A binder for this site on a DUF4286 family protein from Gammaproteobacteria faces a mixed chemical problem. A helix and the loop after it present nonpolar side chains among charged residues and exposed backbone, so covering the greasy parts risks taking water away from polar groups that then need new partners.

Target sequence: MKSGKKTQTAYLIAFTNPLPGKEDEYNQWYDKVHLKEVVAIDGFISGRRFKLAPHQMGGAEHQYRYMVMYEVESGKSKTIIEKLVATMPGMRIDPVVDLAESPNFLVESIGDRYLK

Starting sequence of the 94-residue minibinder: NEEEKEEKKEFLYDVLDNLNKGIERIRKYGDGDDRFKAYVIYLKMGMKVVVKILNDDELREYLEKMKKTKDKDEILEIYEKFKELLIEKIKELK

The two are predicted to dock like this:
Amino acid sequence: MKSGKKTQTAYLIAFTNPLPGKEDEYNQWYDKVHLKEVVAIDGFISGRRFKLAPHQMGGAEHQYRYMVMYEVESGKSKTIIEKLVATMPGMRIDPVVDLAESPNFLVESIGDRYLK
Amino acid sequence: NEEEKEEKKEFLYDVLDNLNKGIERIRKYGDGDDRFKAYVIYLKMGMKVVVKILNDDELREYLEKMKKTKDKDEILEIYEKFKELLIEKIKELK
Repeated sequence: MKSGKKTQTAYLIAFTNPLPGKEDEYNQWYDKVHLKEVVAIDGFISGRRFKLAPHQMGGAEHQYRYMVMYEVESGKSKTIIEKLVATMPGMRIDPVVDLAESPNFLVESIGDRYLK
Repeated sequence: NEEEKEEKKEFLYDVLDNLNKGIERIRKYGDGDDRFKAYVIYLKMGMKVVVKILNDDELREYLEKMKKTKDKDEILEIYEKFKELLIEKIKELK
């Protein structure tokens, strides 16, 4: 019988936009300040930023041009969210990001990674 | 146990540090500034974490007062009282 090794993964995924005319400043703040502040929280492992690719499947409005994907410890969603919320009051927020809405989702893996 | 109690105190002091940073940001900005509005939201979220962990009615009352105001001076005054009480409650943890 072939043995398999499961890797349990979890992510916090968040979407934001720069304020109009502030895209360069937004990216600098995110890269130099915000990403580091969030990843430093206990239970966060790493973070990577993404920009909406130029070609999309279509049929849906894309409200957000930027996404961040933080890898977090699996199975600890309550603690991770508590620590994030506890840290947010002290975070540096420059006047470069649209704060009106920031959809975010903590997700847990539910199956093995399927490889080609 | 004693280790879990110390971890709880350390966490609550860490939340307190972040809340204090948040209130200084709130003090810095005018109450029409988007950053002021954001920091007030974050302050309330952090206060809610504390209230939930300690399950304390007096702290909850200050949180409820905080939810009813957008006035900068009131926010600062309520927070000072919340902070004083929170420090007392952390020291009282068994």

All structures and binding effects described here are computed, so however plausible, they remain unmeasured predictions.

At the start, binder helix 1 runs along the target from Lys83 to Arg92, while helix 2 meets target Val85, Met88, Pro89 and the loop around Ile93. Each trial is compared with the parent sequence, the best design so far, and its edits are carried forward only where stated.

## Trial 1: L43F

L43F, in binder helix 2, is predicted to impair binding. Leucine and phenylalanine both only graze target Pro89, so the ring adds little there. Binder Phe11 gains contact with target Glu82, but the hydrogen bonds from binder Gly22 and Tyr39 to the backbone of target Pro89 and Met91 disappear. The extra bulk may shift how the helices sit.

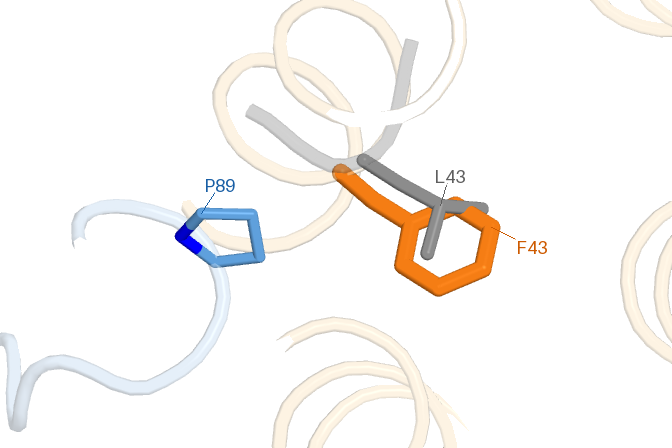
L43F beside target Pro89, with the old side chain in gray, the new one in orange and the target in blue. In every panel, a dashed line is a polar contact in that particular model; the discussion ignores those that don't recur across predictions.

## Trial 2: V49L

With V49L in helix 2, the modelled interface improves. Valine reaches only target Val85, whereas leucine also meets Glu82 and Ala86, and binder Asn18 gains a hydrogen bond to the backbone of that alanine. Leucine branches farther from its backbone, which probably lets it spread across this face of the target helix. The edit enters the parent sequence.

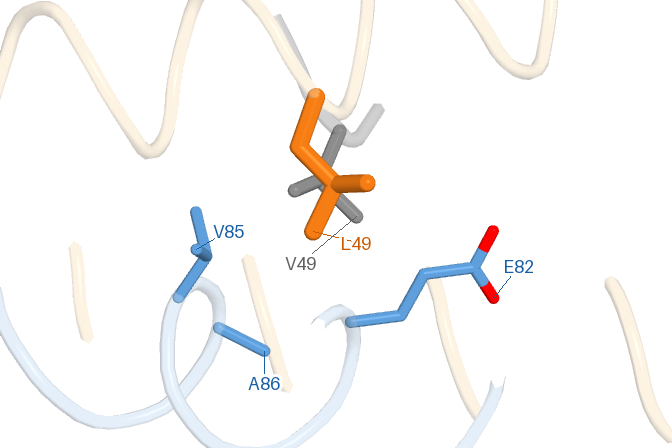
V49L with target Glu82, Val85 and Ala86.

## Trial 3: L49I

The L49I variant is predicted to bind much more weakly. Isoleucine keeps target Val85 but loses Glu82 and Ala86. It has the same atoms as leucine but branches next to the backbone, like valine, suggesting that shape matters here beyond hydrophobicity.

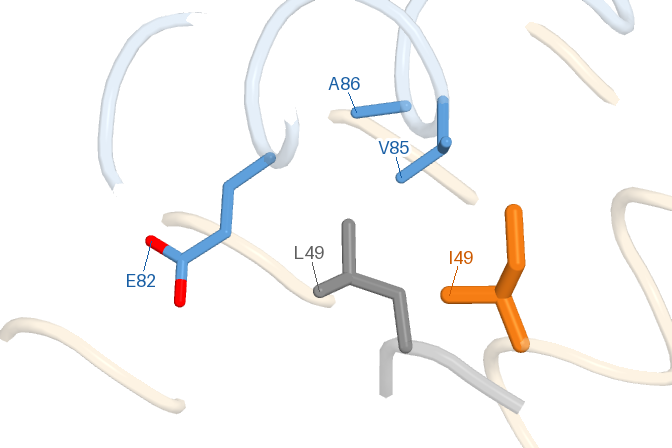
L49I with target Glu82, Val85 and Ala86.

## Trial 4: G22R

G22R, in helix 1, is predicted to destabilize the complex severely. Glycine lies just within reach of target Pro89, while the arginine variant cannot be placed reliably, leaving its contacts unknown. A long, charged side chain probably has no room where the chains approach so closely.

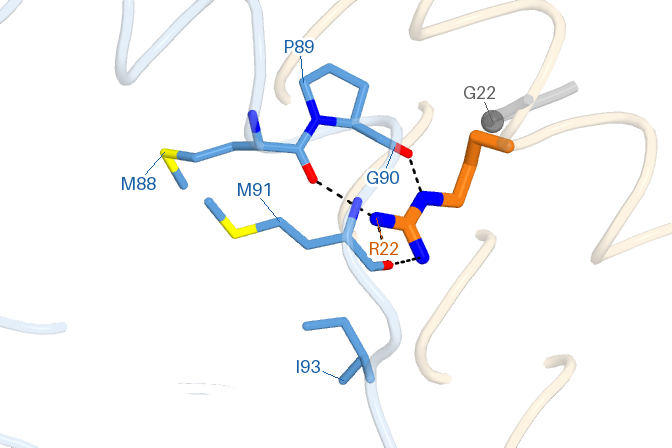
G22R with target Met88, Pro89, Gly90, Met91 and Ile93.

## Trial 5: R35K, A38G, Y42H and L49V

Together, the helix 2 edits R35K, A38G, Y42H and L49V are expected to hurt greatly. Binder Lys35 preserves contact with target Asp94 and Pro95, position 38 stays marginal to target Leu99, and His42 adds a hydrogen bond to the backbone of target Met88. However, Val49 surrenders leucine's wider reach, and glycine may loosen the helix. The blame cannot be divided among these edits.

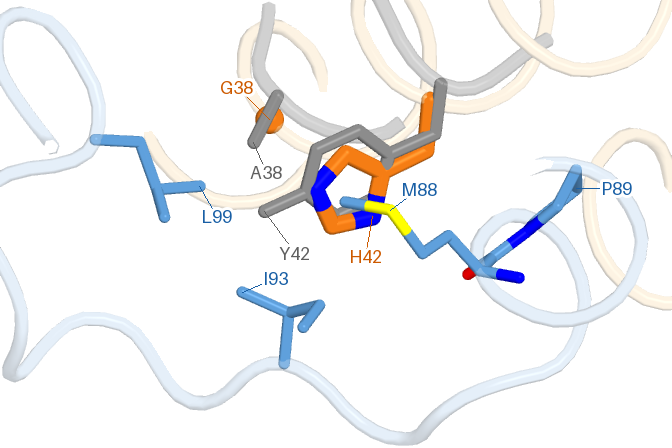
Y42H and A38G with target Met88, Pro89, Ile93 and Leu99.

## Trial 6: Y42W and L49V

When Y42W accompanies L49V, the modelled interface deteriorates sharply. Tryptophan retains tyrosine's contacts with target Met88 and Ile93 and adds Met91, while valine again reaches only target Val85. The larger ring evidently fails to make up for losing leucine, although its own effect is not isolated.

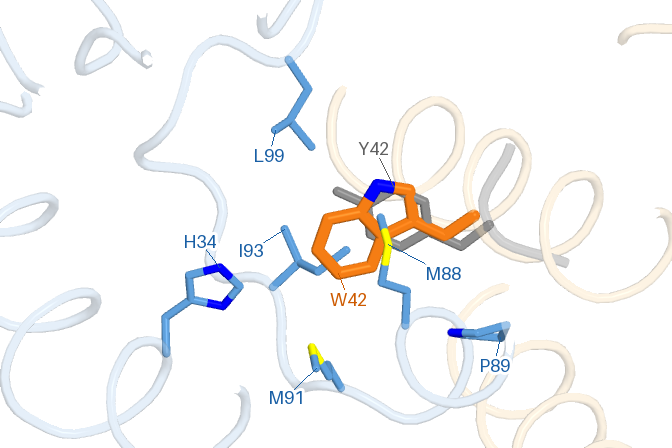
Y42W amid target residues including Met88, Met91 and Ile93.

## Trial 7: L49Q

L49Q is predicted to impair binding. Glutamine covers target Glu82, Val85 and Ala86 as leucine does, and even forms hydrogen bonds to the backbone of Glu82 and Ala86. Those bonds may not repay the cost of stripping water from an amide. Its retained reach could explain why it fares less badly than isoleucine.

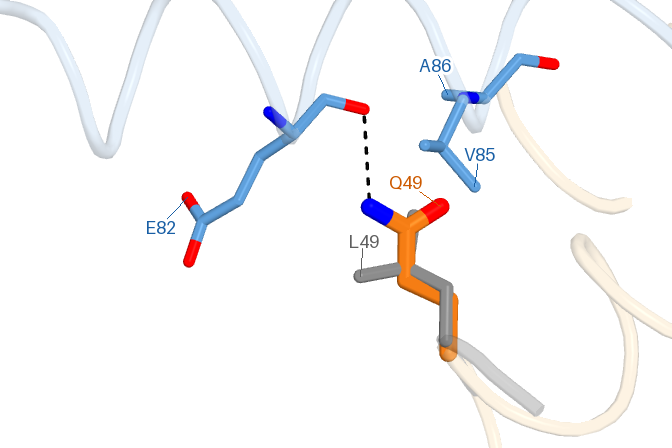
L49Q with target Glu82, Val85 and Ala86.

## Trial 8: R35A

R35A, in helix 2, leaves predicted binding about the same. Alanine keeps target Pro95 but gives up Asp94, and binder Asp34 picks up target Leu19. Although arginine lies beside an acidic residue, its charge appears to contribute little.

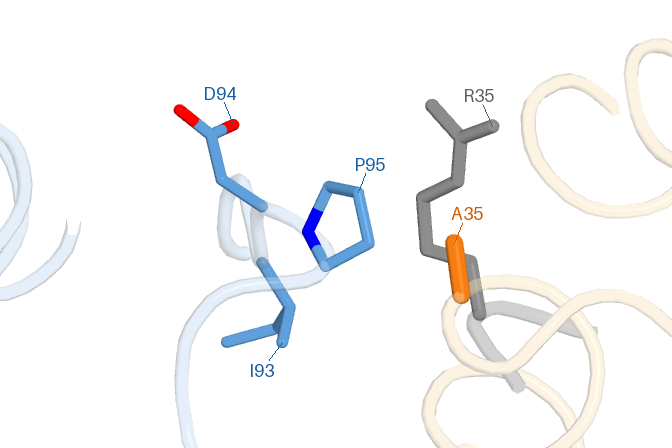
R35A with target Ile93, Asp94 and Pro95.

## Trial 9: L19K

L19K, in binder helix 1, is expected to hurt badly. Either side chain rests against target Pro89, and contacts are even gained elsewhere, so the contacts do not explain the result. One possibility is the cost of partly burying a charge beside proline's nonpolar ring.

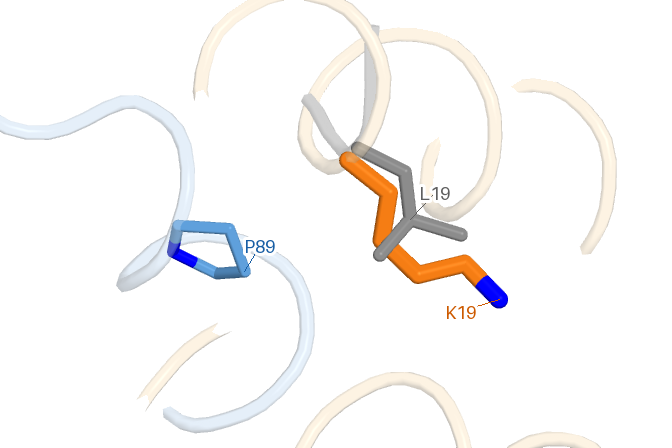
Binder edit L19K beside target Pro89.

## Trial 10: Y39V and L49I

Combining Y39V and L49I in helix 2 is predicted to destabilize the complex greatly. Binder Tyr39 lies against target Ile93 and hydrogen-bonds to its backbone, whereas valine lacks the hydroxyl and scarcely reaches it. Ile49 again contacts only target Val85, and a new salt bridge between binder Asp14 and target Lys83 brings no rescue. Because L49I alone is so damaging, the cost of Y39V remains uncertain.

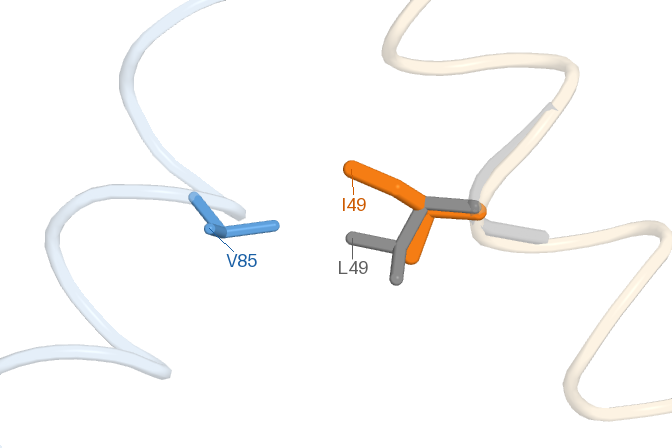
L49I beside target Val85, with the old binder laid onto the new pose.

## Trial 11: R25E, Y39L, Y42W and L49M

With R25E, Y39L, Y42W and L49M, the design is predicted to bind far more weakly. In the parent sequence, Arg25 of helix 1 hydrogen-bonds to the backbone of target Gly90 and Met91, and Tyr39 to that of target Ile93. Glutamate and leucine side chains cannot donate such bonds, which may contribute, but no trustworthy arrangement of the complex emerges and no edit can be singled out.

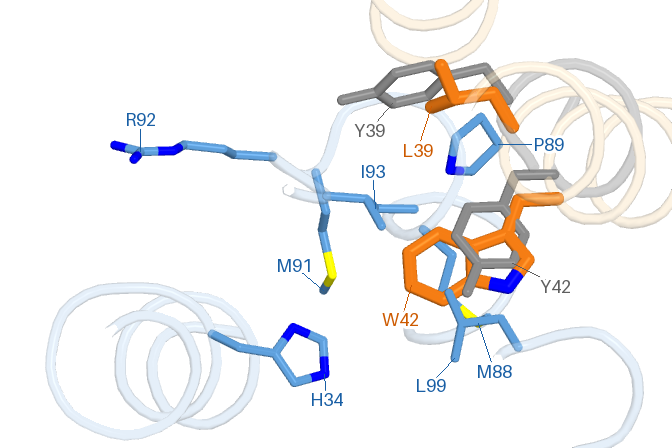
Y42W and Y39L amid target residues including Met88, Met91 and Ile93.

## Trial 12: K21R and Y42E

The pair K21R and Y42E is predicted to impair binding severely. In helix 1, Lys21 rests on target Gly90, while arginine merely brushes it and Pro89. Binder Glu42 keeps target Met88 but loses Ile93. Replacing an aromatic ring with a carboxylate beside these nonpolar residues is a plausible cause, though neither edit is tested alone.

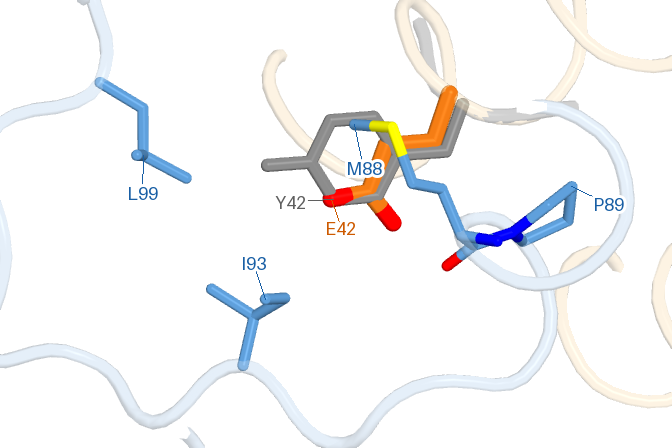
Y42E with target Met88, Pro89, Ile93 and Leu99.

## Trial 13: L49H

Under L49H, the modelled interface deteriorates greatly. Histidine holds target Val85 but loses Glu82 and Ala86, and binder Met45 also parts from that valine. A flat, polar ring seems unable to follow the surface that leucine covers.

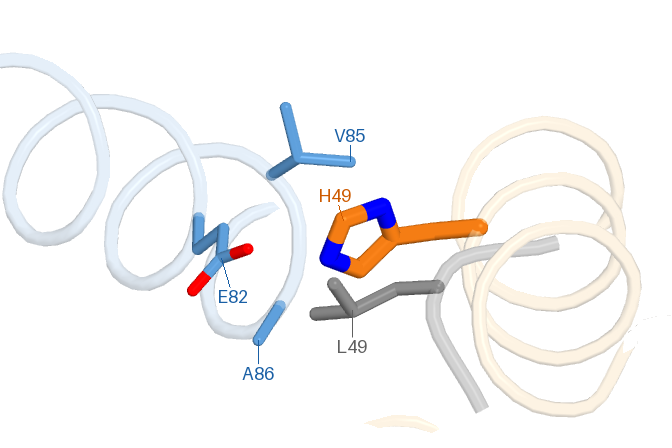
L49H with target Glu82, Val85 and Ala86.

## Trial 14: V15T and D34L

V15T and D34L together are predicted to stabilize the complex. In helix 1, threonine contacts target Ala86 just as the similarly shaped valine does. In helix 2, Asp34 has no consistent partner, and leucine only skims target Leu19. These small differences neither explain the gain nor show which edit supplies it. Both join the parent sequence.

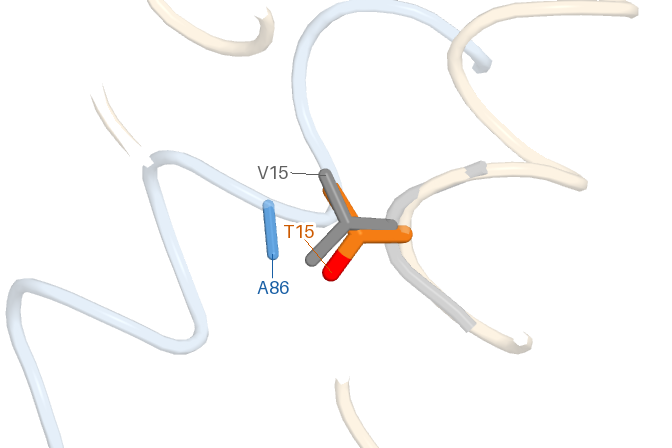
V15T beside target Ala86.

## Trial 15: E74K

E74K, in helix 4, makes essentially no difference to predicted binding. Neither side chain keeps contact with the target, which probably explains why reversing the charge is tolerated.

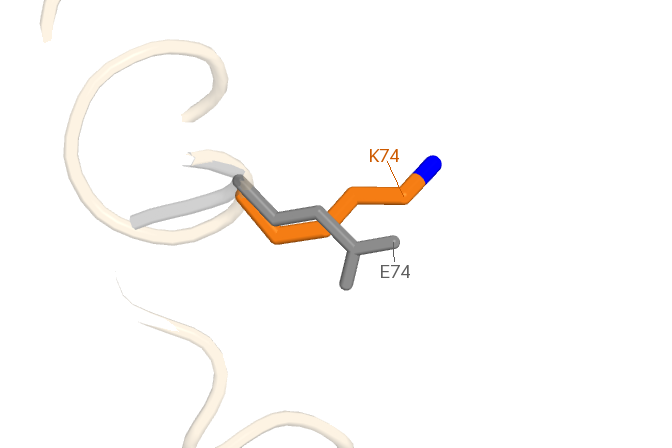
E74K, with no target residue close enough to be drawn.

## Trial 16: G22F

G22F is expected to hurt severely. In the current parent sequence, Gly22 shares a backbone hydrogen bond with target Pro89, but with phenylalanine the binder has no dependable placement. Since an aromatic ring fares as poorly as arginine, size is the likely common problem.

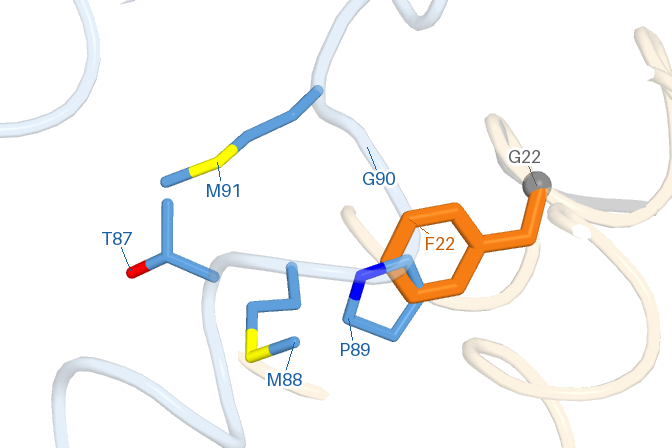
G22F with target Thr87 through Met91, the variant laid onto the earlier design's pose.

## Trial 17: G22A and A38N

With G22A and A38N, predicted binding is roughly unchanged. Ala22 trades glycine's backbone hydrogen bond for packing against target Pro89. Asn38 makes firmer contact with target Ile93 and hydrogen-bonds to the backbone of target Val97, while binder Met45 loses target Met88. A methyl group apparently fits at position 22, although gains and losses may be cancelling.

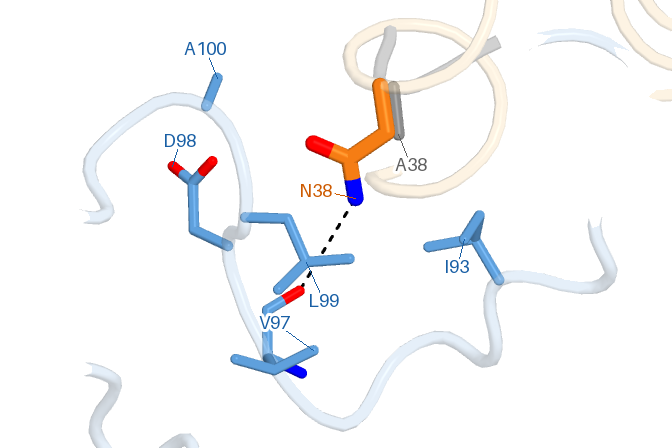
A38N with target Ile93 and Val97 through Ala100.

## Trial 18: I41M

I41M, in helix 2, is expected neither to help nor to hurt. Isoleucine has no persistent target contact here, while the longer methionine reaches target Leu99. That contact may be worth only about as much as it costs to restrain a flexible side chain.

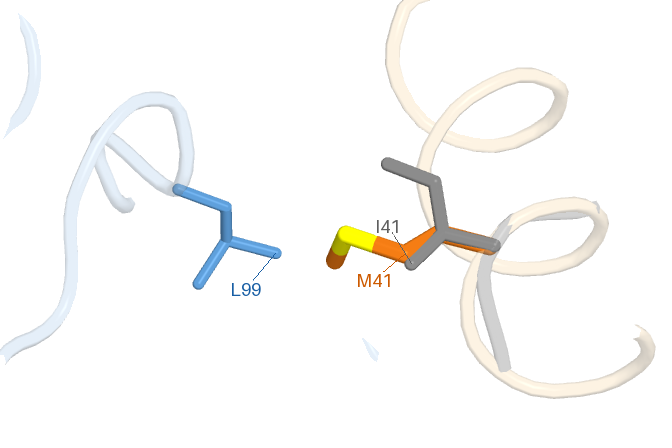
I41M beside target Leu99.

## Trial 19: G22A, G32K, M45N and K67M

The variant carrying G22A, G32K, M45N and K67M is predicted to bind more tightly. Ala22 again exchanges the backbone hydrogen bond for packing against target Pro89. In helix 2, Met45 covers target Val85 and Met88, whereas asparagine only grazes Val85. Binder positions 32, in a loop, and 67, in helix 3, have no stable target contact before or after.

Elsewhere, binder Leu34 settles against target Leu19, binder Tyr42 meets target Pro89, and binder Tyr39 bonds to the backbone of target Met91. The binder may sit more snugly, but such contacts also appear in variants that bring no gain, and no single edit earns the credit. All four are kept.

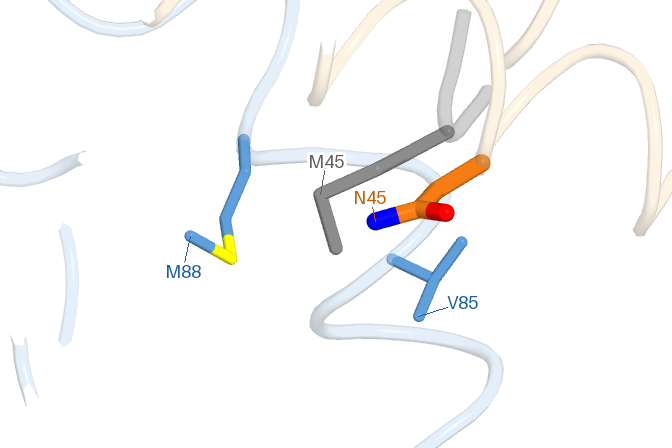
M45N with target Val85 and Met88.

## What this target wants

The best design overall carries V15T, G22A, G32K, D34L, M45N, V49L and K67M. It is predicted to bind far more tightly than the start, and its interface is modelled with confidence.

Final sequence: NEEEKEEKKEFLYDTLDNLNKAIERIRKYGDKDLRFKAYVIYLKNGMKLVVKILNDDELREYLEKMMKTKDKDEILEIYEKFKELLIEKIKELK

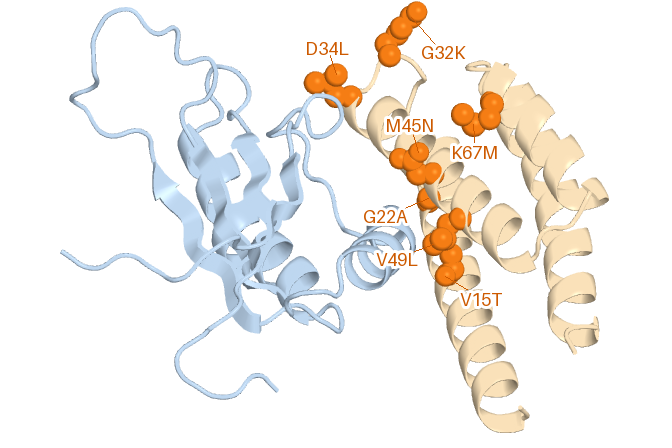
The final complex, with the target in pale blue, the binder in pale orange and side chains that differ from the start as orange spheres.

The predictions most clearly favor leucine at binder position 49, spanning target Glu82, Val85 and Ala86. Valine, isoleucine, glutamine and histidine all fare worse, suggesting that both reach and nonpolar character matter. Around target Pro89, they favor leucine over lysine at binder position 19, and glycine or alanine over bulky residues at 22.

The modelled interface also rests on binder Asn18, Arg25 and Tyr39, which hydrogen-bond to the target backbone between Ala86 and Ile93, and on Tyr42, which covers target Met88, Pro89 and Ile93. Keeping these donors and rings is the cautious choice, though Asn18 is never edited and the others change only in combination. Binder positions 35, 41 and 74 tolerate the replacements tried. Overall, the predictions favor a close fit, and argue against crowding target Pro89 or putting charged groups against the nonpolar surface.